How does an antibody grip a surface of carboxylates, amides and small side chains? Polar groups give up water when buried, so they need partners in return. That is the problem posed by this largely helical site on a bacterial UDP-glucose/GDP-mannose dehydrogenase N-terminal domain-containing protein.

Here is the target: MSITVAGTGYVGLVTGVCLAELGHQVTCIDIQEEKIETLQAGHSPIYEPGLEPLLQNNLSSGRLDFTTDSQSAHK

And here is our starting antibody Fv: VH: QVHLQQSGAELLRPGTSVKMSCKASGYTFTSNRIGWTKQRPGHGLEWIGDINPFSGNTNYNEKFKGKATLTADKSSSTAYMQFSSLTSEDSAIYYCARLGYDGKALNLMDYWGQGTSVTVSS VL: DIILTQDELSNPVTSGESVSISCRSSKSLEILDDKYLLNWFLQRPGQSPQLLIYLVSKRASGVSDRFSGSGSGTDFTLEISRVKAEDVGVYYCQQNRRRPFTFGGGTKLEIK

The two are predicted to dock like this:
Amino acid sequence: MSITVAGTGYVGLVTGVCLAELGHQVTCIDIQEEKIETLQAGHSPIYEPGLEPLLQNNLSSGRLDFTTDSQSAHK
Amino acid sequence: QVHLQQSGAELLRPGTSVKMSCKASGYTFTSNRIGWTKQRPGHGLEWIGDINPFSGNTNYNEKFKGKATLTADKSSSTAYMQFSSLTSEDSAIYYCARLGYDGKALNLMDYWGQGTSVTVSS
Amino acid sequence: DIILTQDELSNPVTSGESVSISCRSSKSLEILDDKYLLNWFLQRPGQSPQLLIYLVSKRASGVSDRFSGSGSGTDFTLEISRVKAEDVGVYYCQQNRRRPFTFGGGTKLEIK
Repeated sequence: MSITVAGTGYVGLVTGVCLAELGHQVTCIDIQEEKIETLQAGHSPIYEPGLEPLLQNNLSSGRLDFTTDSQSAHK
Repeated sequence: QVHLQQSGAELLRPGTSVKMSCKASGYTFTSNRIGWTKQRPGHGLEWIGDINPFSGNTNYNEKFKGKATLTADKSSSTAYMQFSSLTSEDSAIYYCARLGYDGKALNLMDYWGQGTSVTVSS
Repeated sequence: DIILTQDELSNPVTSGESVSISCRSSKSLEILDDKYLLNWFLQRPGQSPQLLIYLVSKRASGVSDRFSGSGSGTDFTLEISRVKAEDVGVYYCQQNRRRPFTFGGGTKLEIK
């Protein structure tokens, strides 16, 4: 199932990573380019124990994507 | 064991389109993005974009937006790149590469296809 | 876009010598506390590029310990000790800190 999450604040990021860990196709959208670039490189802008390894695993597996482009999120 | 097999050389006329392929084997196709690069003599290597075969999501180098279209077919484990409105500037070798992860770093171009030579005759 | 600049080697290298190849970035490649997203590739004649070094200094699987990388910030170096005929080719640095990913112009290594 593909899911789009609007925003990569604390709630959006944690929700997105958890849904990806459950096996969903997750695309997180944010307008802040610098934040998206850092997330795409696998670094979490928030500290939450266990979050960064889950972020990286789900990015590497393709279940999780970050983008500023809302059009690409609906493929 | 990871292998990326690219389609054969193309000789094309200006103004036409070309669609080249990159067939993956030896790993789960949907578990890694596929990136594409252009190599011309004297111009080095240019990253064109990448595609997530799981989601279909793409990232494009702005230089190639409108020129390149990246797609993936999960059922055949094949990524595609289509170029439109070919000019002599598009004559190059095009590589696909897997964007890997070693547990420490993401987006490692760890396995490359053999390249597809494209020649656009004037 | 992040621009990577590589210097040319002025002369072919004698087999068994050491050589250093430089790469300079237009912007810092830091992602986290002294972790920099700078990689090195070798393209041997007629072959596809091969990943040699990632995260500045980590060797890819199967890469000889004759290859070592160093650097920080915007200045990076690839060192090749005891150069062999099999090392002939073009060396590219590459950054994957942010898209678009970019490559240096390449440094050609030849043996006399």

Numbering runs sequentially along each chain. Antibody residues carry VH or VL, and the others are the target's. Every structure and effect on binding comes from a prediction model, not a laboratory test. Each step mutates the best design so far, the parent.

## Step 1: VH 55, VL 37

We begin with S to Y at VH position 55 and L to F at VL position 37. The predicted effect on binding is strongly negative. VH S55, in CDR-H2, hydrogen-bonds to D65, while VL L37 grazes A41. The variant cannot be placed reliably, so crowding by either ring is only a guess.

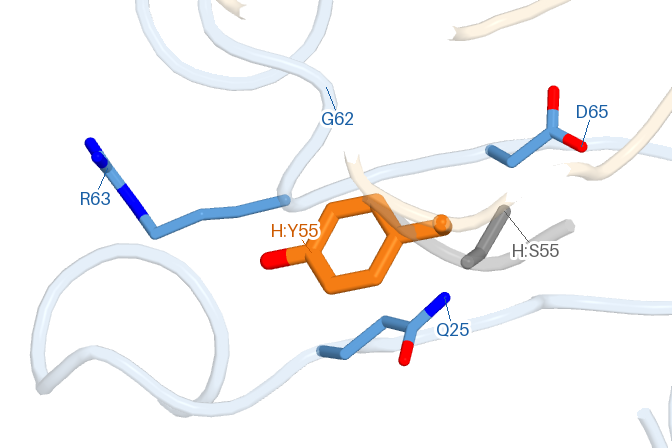
S to Y at VH position 55 near Q25 and D65, with the old side chain gray, the new orange and the target blue. Dashes in these pictures mark polar contacts in a single prediction; the discussion ignores those that don't recur across predictions.

## Step 2: VL 32

With L to S at VL position 32, modelled binding is stronger than in the parent. This CDR-L1 leucine rests against H43, which serine hardly reaches. The contacts don't explain the gain, but we carry the serine forward.

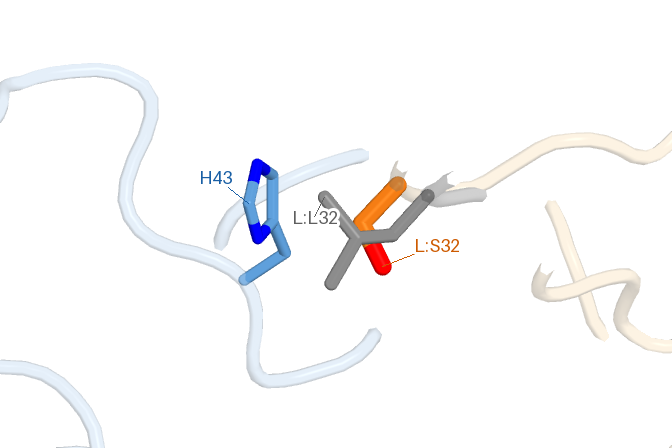
L to S at VL position 32, beside H43.

## Step 3: VH 106, VL 32

It seems from the model that L to F at VH position 106, with S to P at VL position 32, is unfavorable. The CDR-H3 ring adds A41 and G42 to leucine's contacts, and proline meets H43. However, VH Y101 no longer nestles against Q56, nor VL I31 against T38, perhaps offsetting those additions.

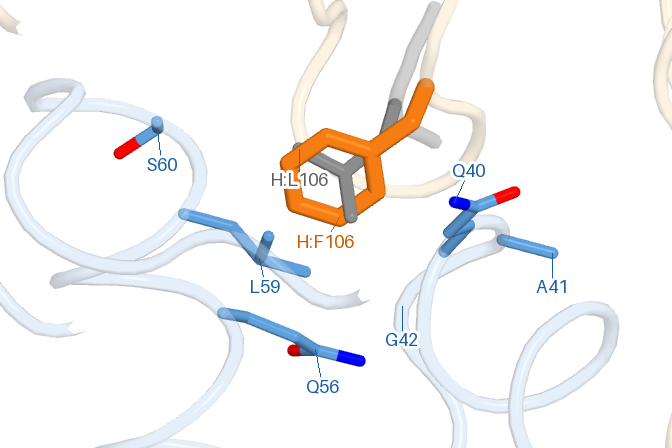
L to F at VH position 106, among A41, G42, Q56, L59 and S60.

## Step 4: VH 55, VL 31 and 36

For predicted binding, S to A at VH position 55, I to L at VL position 31 and Y to H at VL position 36 are together inconsequential. Alanine cannot hydrogen-bond to D65, and the bonds from VH N52 to D65 and VH N57 to T27 also go. Leucine keeps isoleucine's contacts, and VL 36 has no steady partner. This polar network apparently has some slack.

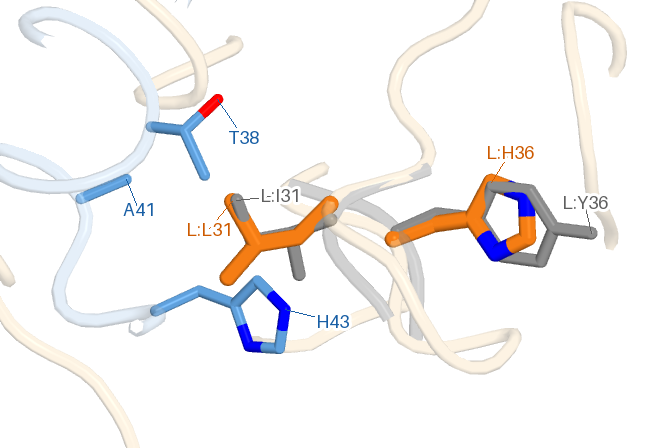
I to L at VL position 31 and Y to H at VL position 36, with T38, A41 and H43.

## Step 5: VL 97

Now R to S at VL position 97: a large loss in computed affinity. This CDR-L3 arginine forms a salt bridge with E34 and a hydrogen bond with T38. Short, neutral serine makes neither, and VH N107 loses its bond to the Q40 backbone. Reach and charge probably both matter.

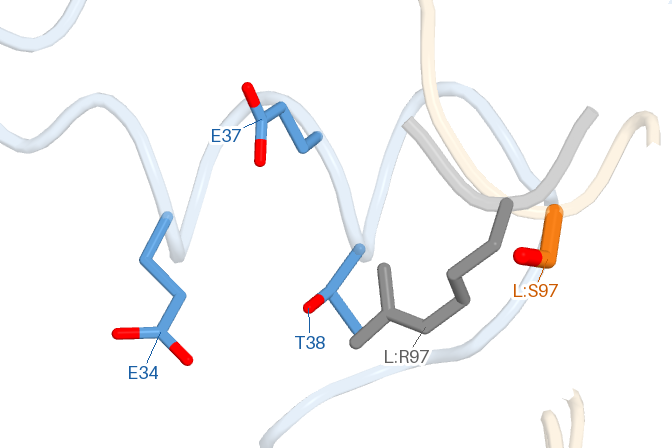
R to S at VL position 97, with E34, E37 and T38.

## Step 6: VH 31 and 54

The modelled effect of S to D at VH position 31, with F to E at VH position 54, is negative. Aspartate, like serine, only brushes the target around S60 and S61. Glutamate keeps the ring's contact with Q25 but gives up G62 and R63, a possible cost.

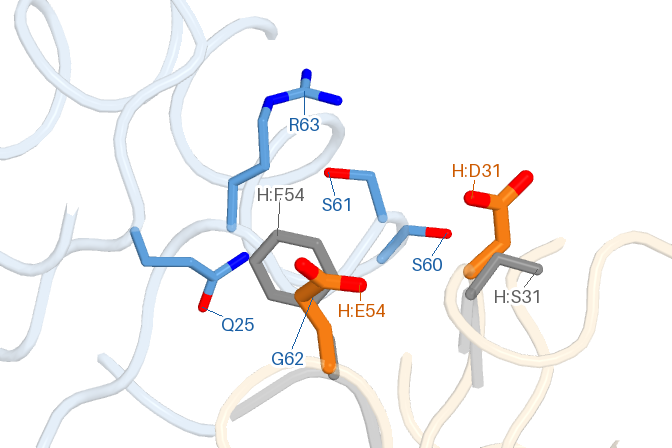
S to D at VH position 31 and F to E at VH position 54, with Q25, S60, G62 and R63.

## Step 7: VL 37

With L to Y at VL position 37, predicted binding is weaker than the parent's. Where leucine grazed A41, tyrosine hydrogen-bonds to its backbone. Yet the bonds from VH N107 to Q40 and VL R97 to T38 disappear, suggesting that the ring disturbs its neighbors.

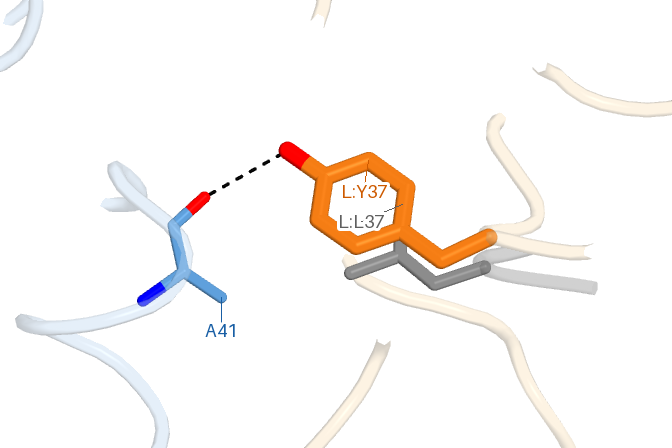
L to Y at VL position 37, beside A41.

## Step 8: VL 97

In the model, R to Y at VL position 97 seems unfavorable. Tyrosine loses arginine's hold on E34 and T38, while VH N107 and VL R99 lose their bonds to Q40. Bulk apparently cannot stand in for the charged guanidinium group.

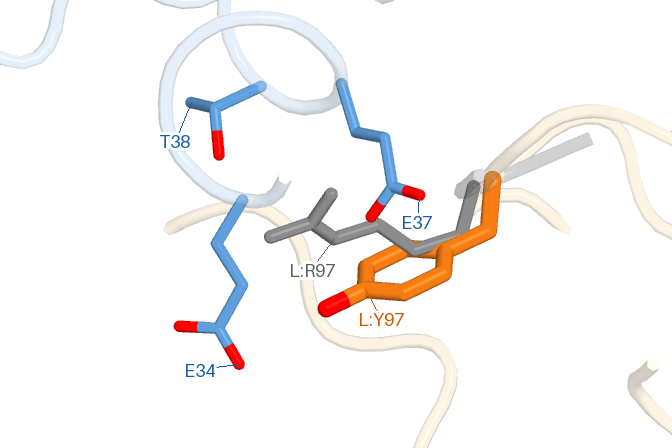
R to Y at VL position 97, with E34, E37 and T38.

## Step 9: VH 54

For computed binding, F to N at VH position 54 makes little difference. The ring lay across Q25, G62 and R63, whereas the amide hydrogen-bonds to Q25 and the G62 backbone. Polar bonds plausibly compensate for lost packing.

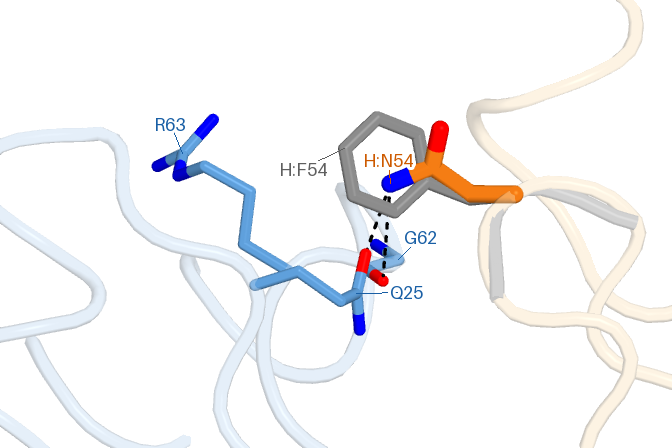
F to N at VH position 54, with Q25, G62 and R63.

## Step 10: VL 98

Next, R to K at VL position 98: essentially no change in predicted affinity. Arginine bridges to both E34 and E37, and lysine keeps only E37. Perhaps VL R97 already serves E34 well enough.

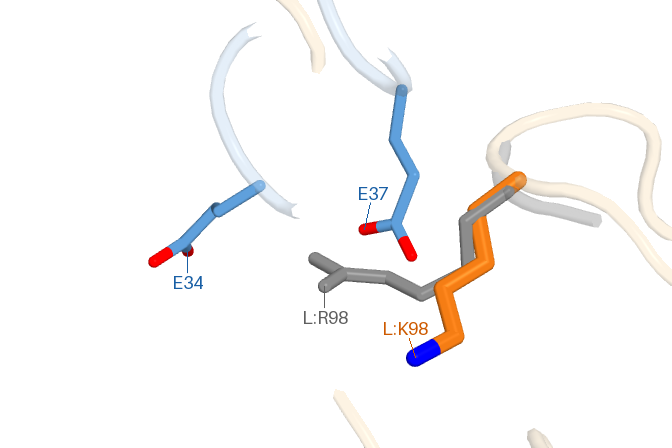
R to K at VL position 98, with E34 and E37.

## Step 11: VH 31 and 101, VL 98

We combine S to D at VH position 31, Y to F at VH position 101 and R to H at VL position 98. The predicted effect is positive. Aspartate remains peripheral. Phenylalanine drops the hydrogen bond to Q56 but still covers Q56 and S60. Histidine trades the salt bridges for a hydrogen bond to E37. New bonds join VH N59 to Q40 and the VL R99 backbone to E37. We cannot divide the credit, and all three mutations go forward.

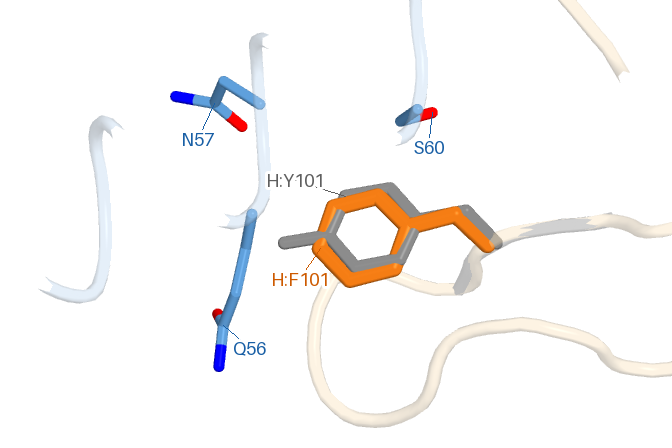
Y to F at VH position 101, with Q56, N57 and S60.

## Step 12: VH 101 and 107, VL 99

With F to I at VH position 101, N to Q at VH position 107 and R to F at VL position 99, modelled binding is far weaker than the parent's. The original residues supply the ring against Q56 and S60 and hydrogen bonds to Q40. No dependable complex emerges, so the cause stays unresolved.

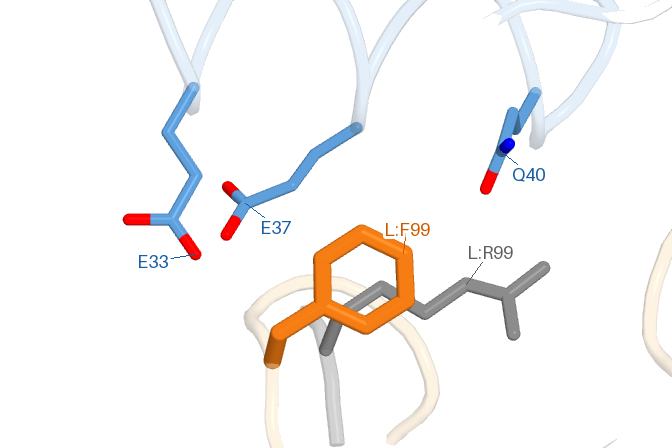
R to F at VL position 99, with E33, E37 and Q40.

## Step 13: VH 31, 33 and 55

In VH, we make D to S at position 31, R to T at position 33 and S to E at position 55. The combination seems highly unfavorable in the prediction, which finds no trustworthy arrangement. VH 31 is marginal, but VH R33 and VH S55 both engage D65. Removing its salt-bridge partner while bringing another acid close could cause repulsion.

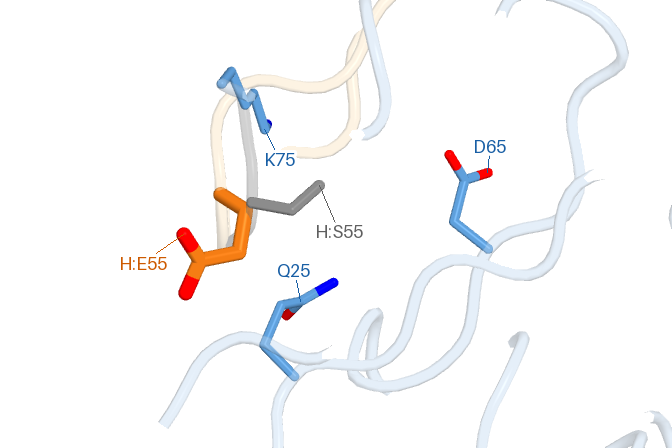
S to E at VH position 55, with Q25, D65 and K75.

## Step 14: VH 32 and 54

For predicted binding, N to G at VH position 32, with F to E at VH position 54, is beneficial. Asparagine only skimmed S60, but glycine makes a backbone-to-backbone hydrogen bond with it, perhaps by letting CDR-H1 approach. Glutamate touches Q25 and G62 without R63, and VH L106 gains A41. The same glutamate appeared in step 6's setback, so context seems to matter. Both mutations join the parent.

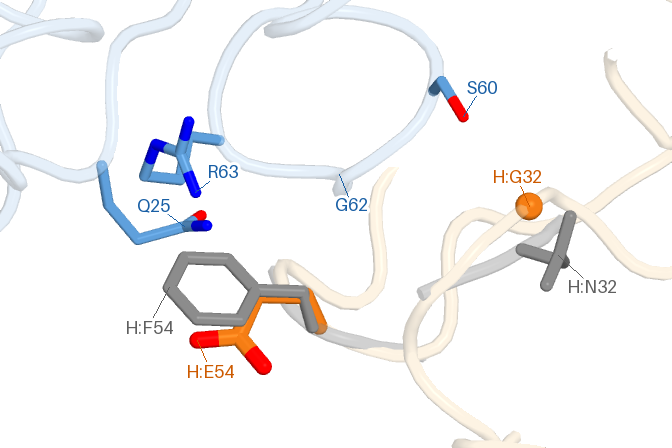
N to G at VH position 32 and F to E at VH position 54, with Q25, S60 and G62.

## Step 15: VH 31

Take D to E at VH position 31: no real change in computed affinity. The longer acid now leans on S61, but that peripheral contact apparently adds little.

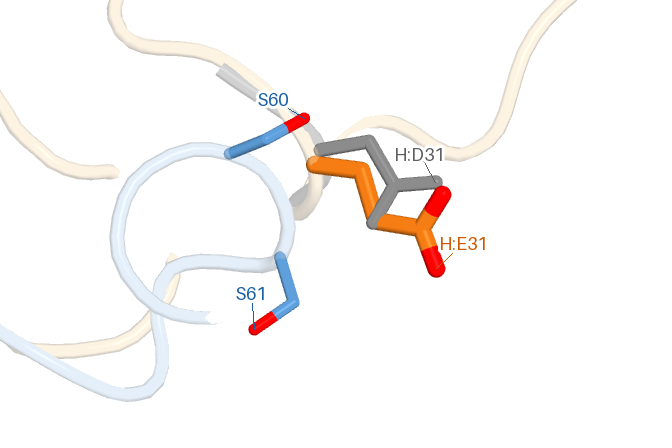
D to E at VH position 31, with S60 and S61.

## Step 16: VH 106 and 107, VL 35

The predicted effect of L to M at VH position 106, N to V at VH position 107 and K to L at VL position 35 is strongly negative. Methionine exchanges S60 for G42, valine lacks the amide that bonded to Q40's backbone, and leucine merely reaches H43. The VH K104 backbone gains a bond to H43, but those from VL R97 to T38 and VL H98 to E37 vanish, suggesting widespread disruption.

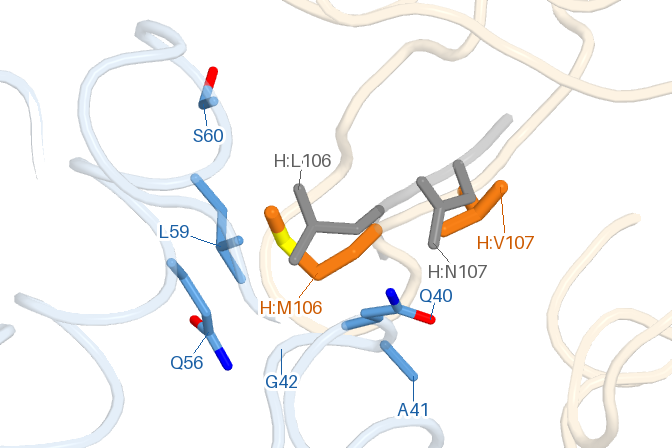
L to M at VH position 106 and N to V at VH position 107, with Q40, G42, L59 and S60.

## Step 17: VH 54 and 106, VL 32

With E to Y at VH position 54, L to F at VH position 106 and S to P at VL position 32, modelled binding roughly matches the parent's. The new side chains add R63, G42 and firmer H43 contact, respectively. Losing VH N59's bond to Q40 and VL I31's contact with T38 may cancel that out.

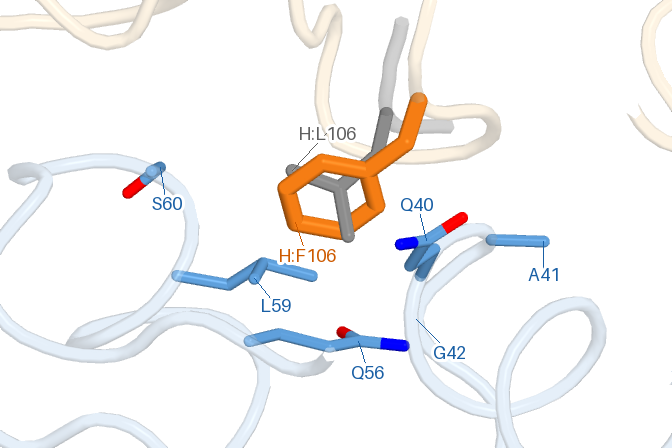
L to F at VH position 106, with Q40, A41, G42, Q56, L59 and S60.

## Step 18: VL 31 and 35

It seems that I to L at VL position 31, with K to I at VL position 35, is inconsequential for predicted binding. Leucine keeps T38 and H43 and adds A41, while VL 35 has no steady contact either way. These changes at the CDR-L1 edge appear tolerated.

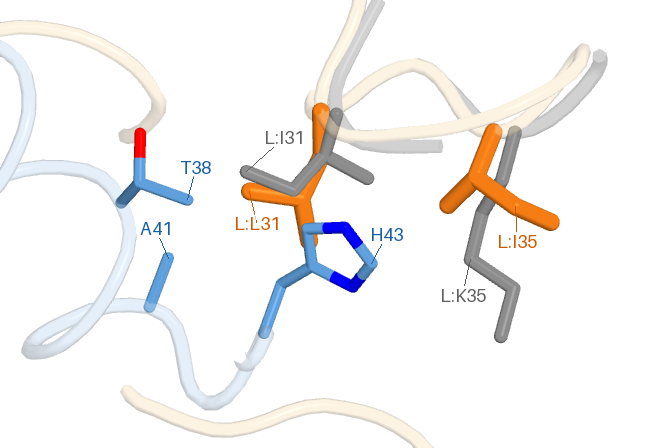
I to L at VL position 31 and K to I at VL position 35, with T38, A41 and H43.

## What this target wants

The best design is the one from step 14, confidently modelled and predicted to bind far better than the start. It carries VH D31, G32, E54 and F101, with VL S32 and H98.

Its sequence is: VH: QVHLQQSGAELLRPGTSVKMSCKASGYTFTDGRIGWTKQRPGHGLEWIGDINPESGNTNYNEKFKGKATLTADKSSSTAYMQFSSLTSEDSAIYYCARLGFDGKALNLMDYWGQGTSVTVSS VL: DIILTQDELSNPVTSGESVSISCRSSKSLEISDDKYLLNWFLQRPGQSPQLLIYLVSKRASGVSDRFSGSGSGTDFTLEISRVKAEDVGVYYCQQNRHRPFTFGGGTKLEIK

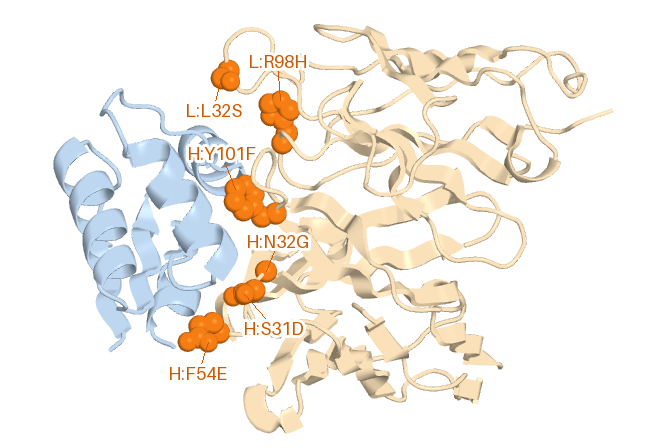
The final complex, with the target pale blue, the binder pale orange and side chains that differ from the start as orange spheres.

The predictions favor partners for the target's acids: arginine at VL 97 for E34, a hydrogen-bond donor at VL 98 for E37, and VH R33 with the small polar VH N52, S55 and N57 around D65. They favor donors toward Q40 from VH N59, VH N107 and VL R99. The best design also lays an aromatic ring at VH 101 and leucine at VH 106 against the helix bearing Q56 and S60, with glycine at VH 32 alongside. Of these, only VL 97 and 98 are tested alone.

Small serine suits VL 32, while VH 31 and 54 and VL 31 allow some variety. The predictions argue against replacing VL R97, putting a ring at VL 37, or stripping D65 and Q40 of their partners. Above all, they favor a new contact only when the surrounding hydrogen bonds survive it.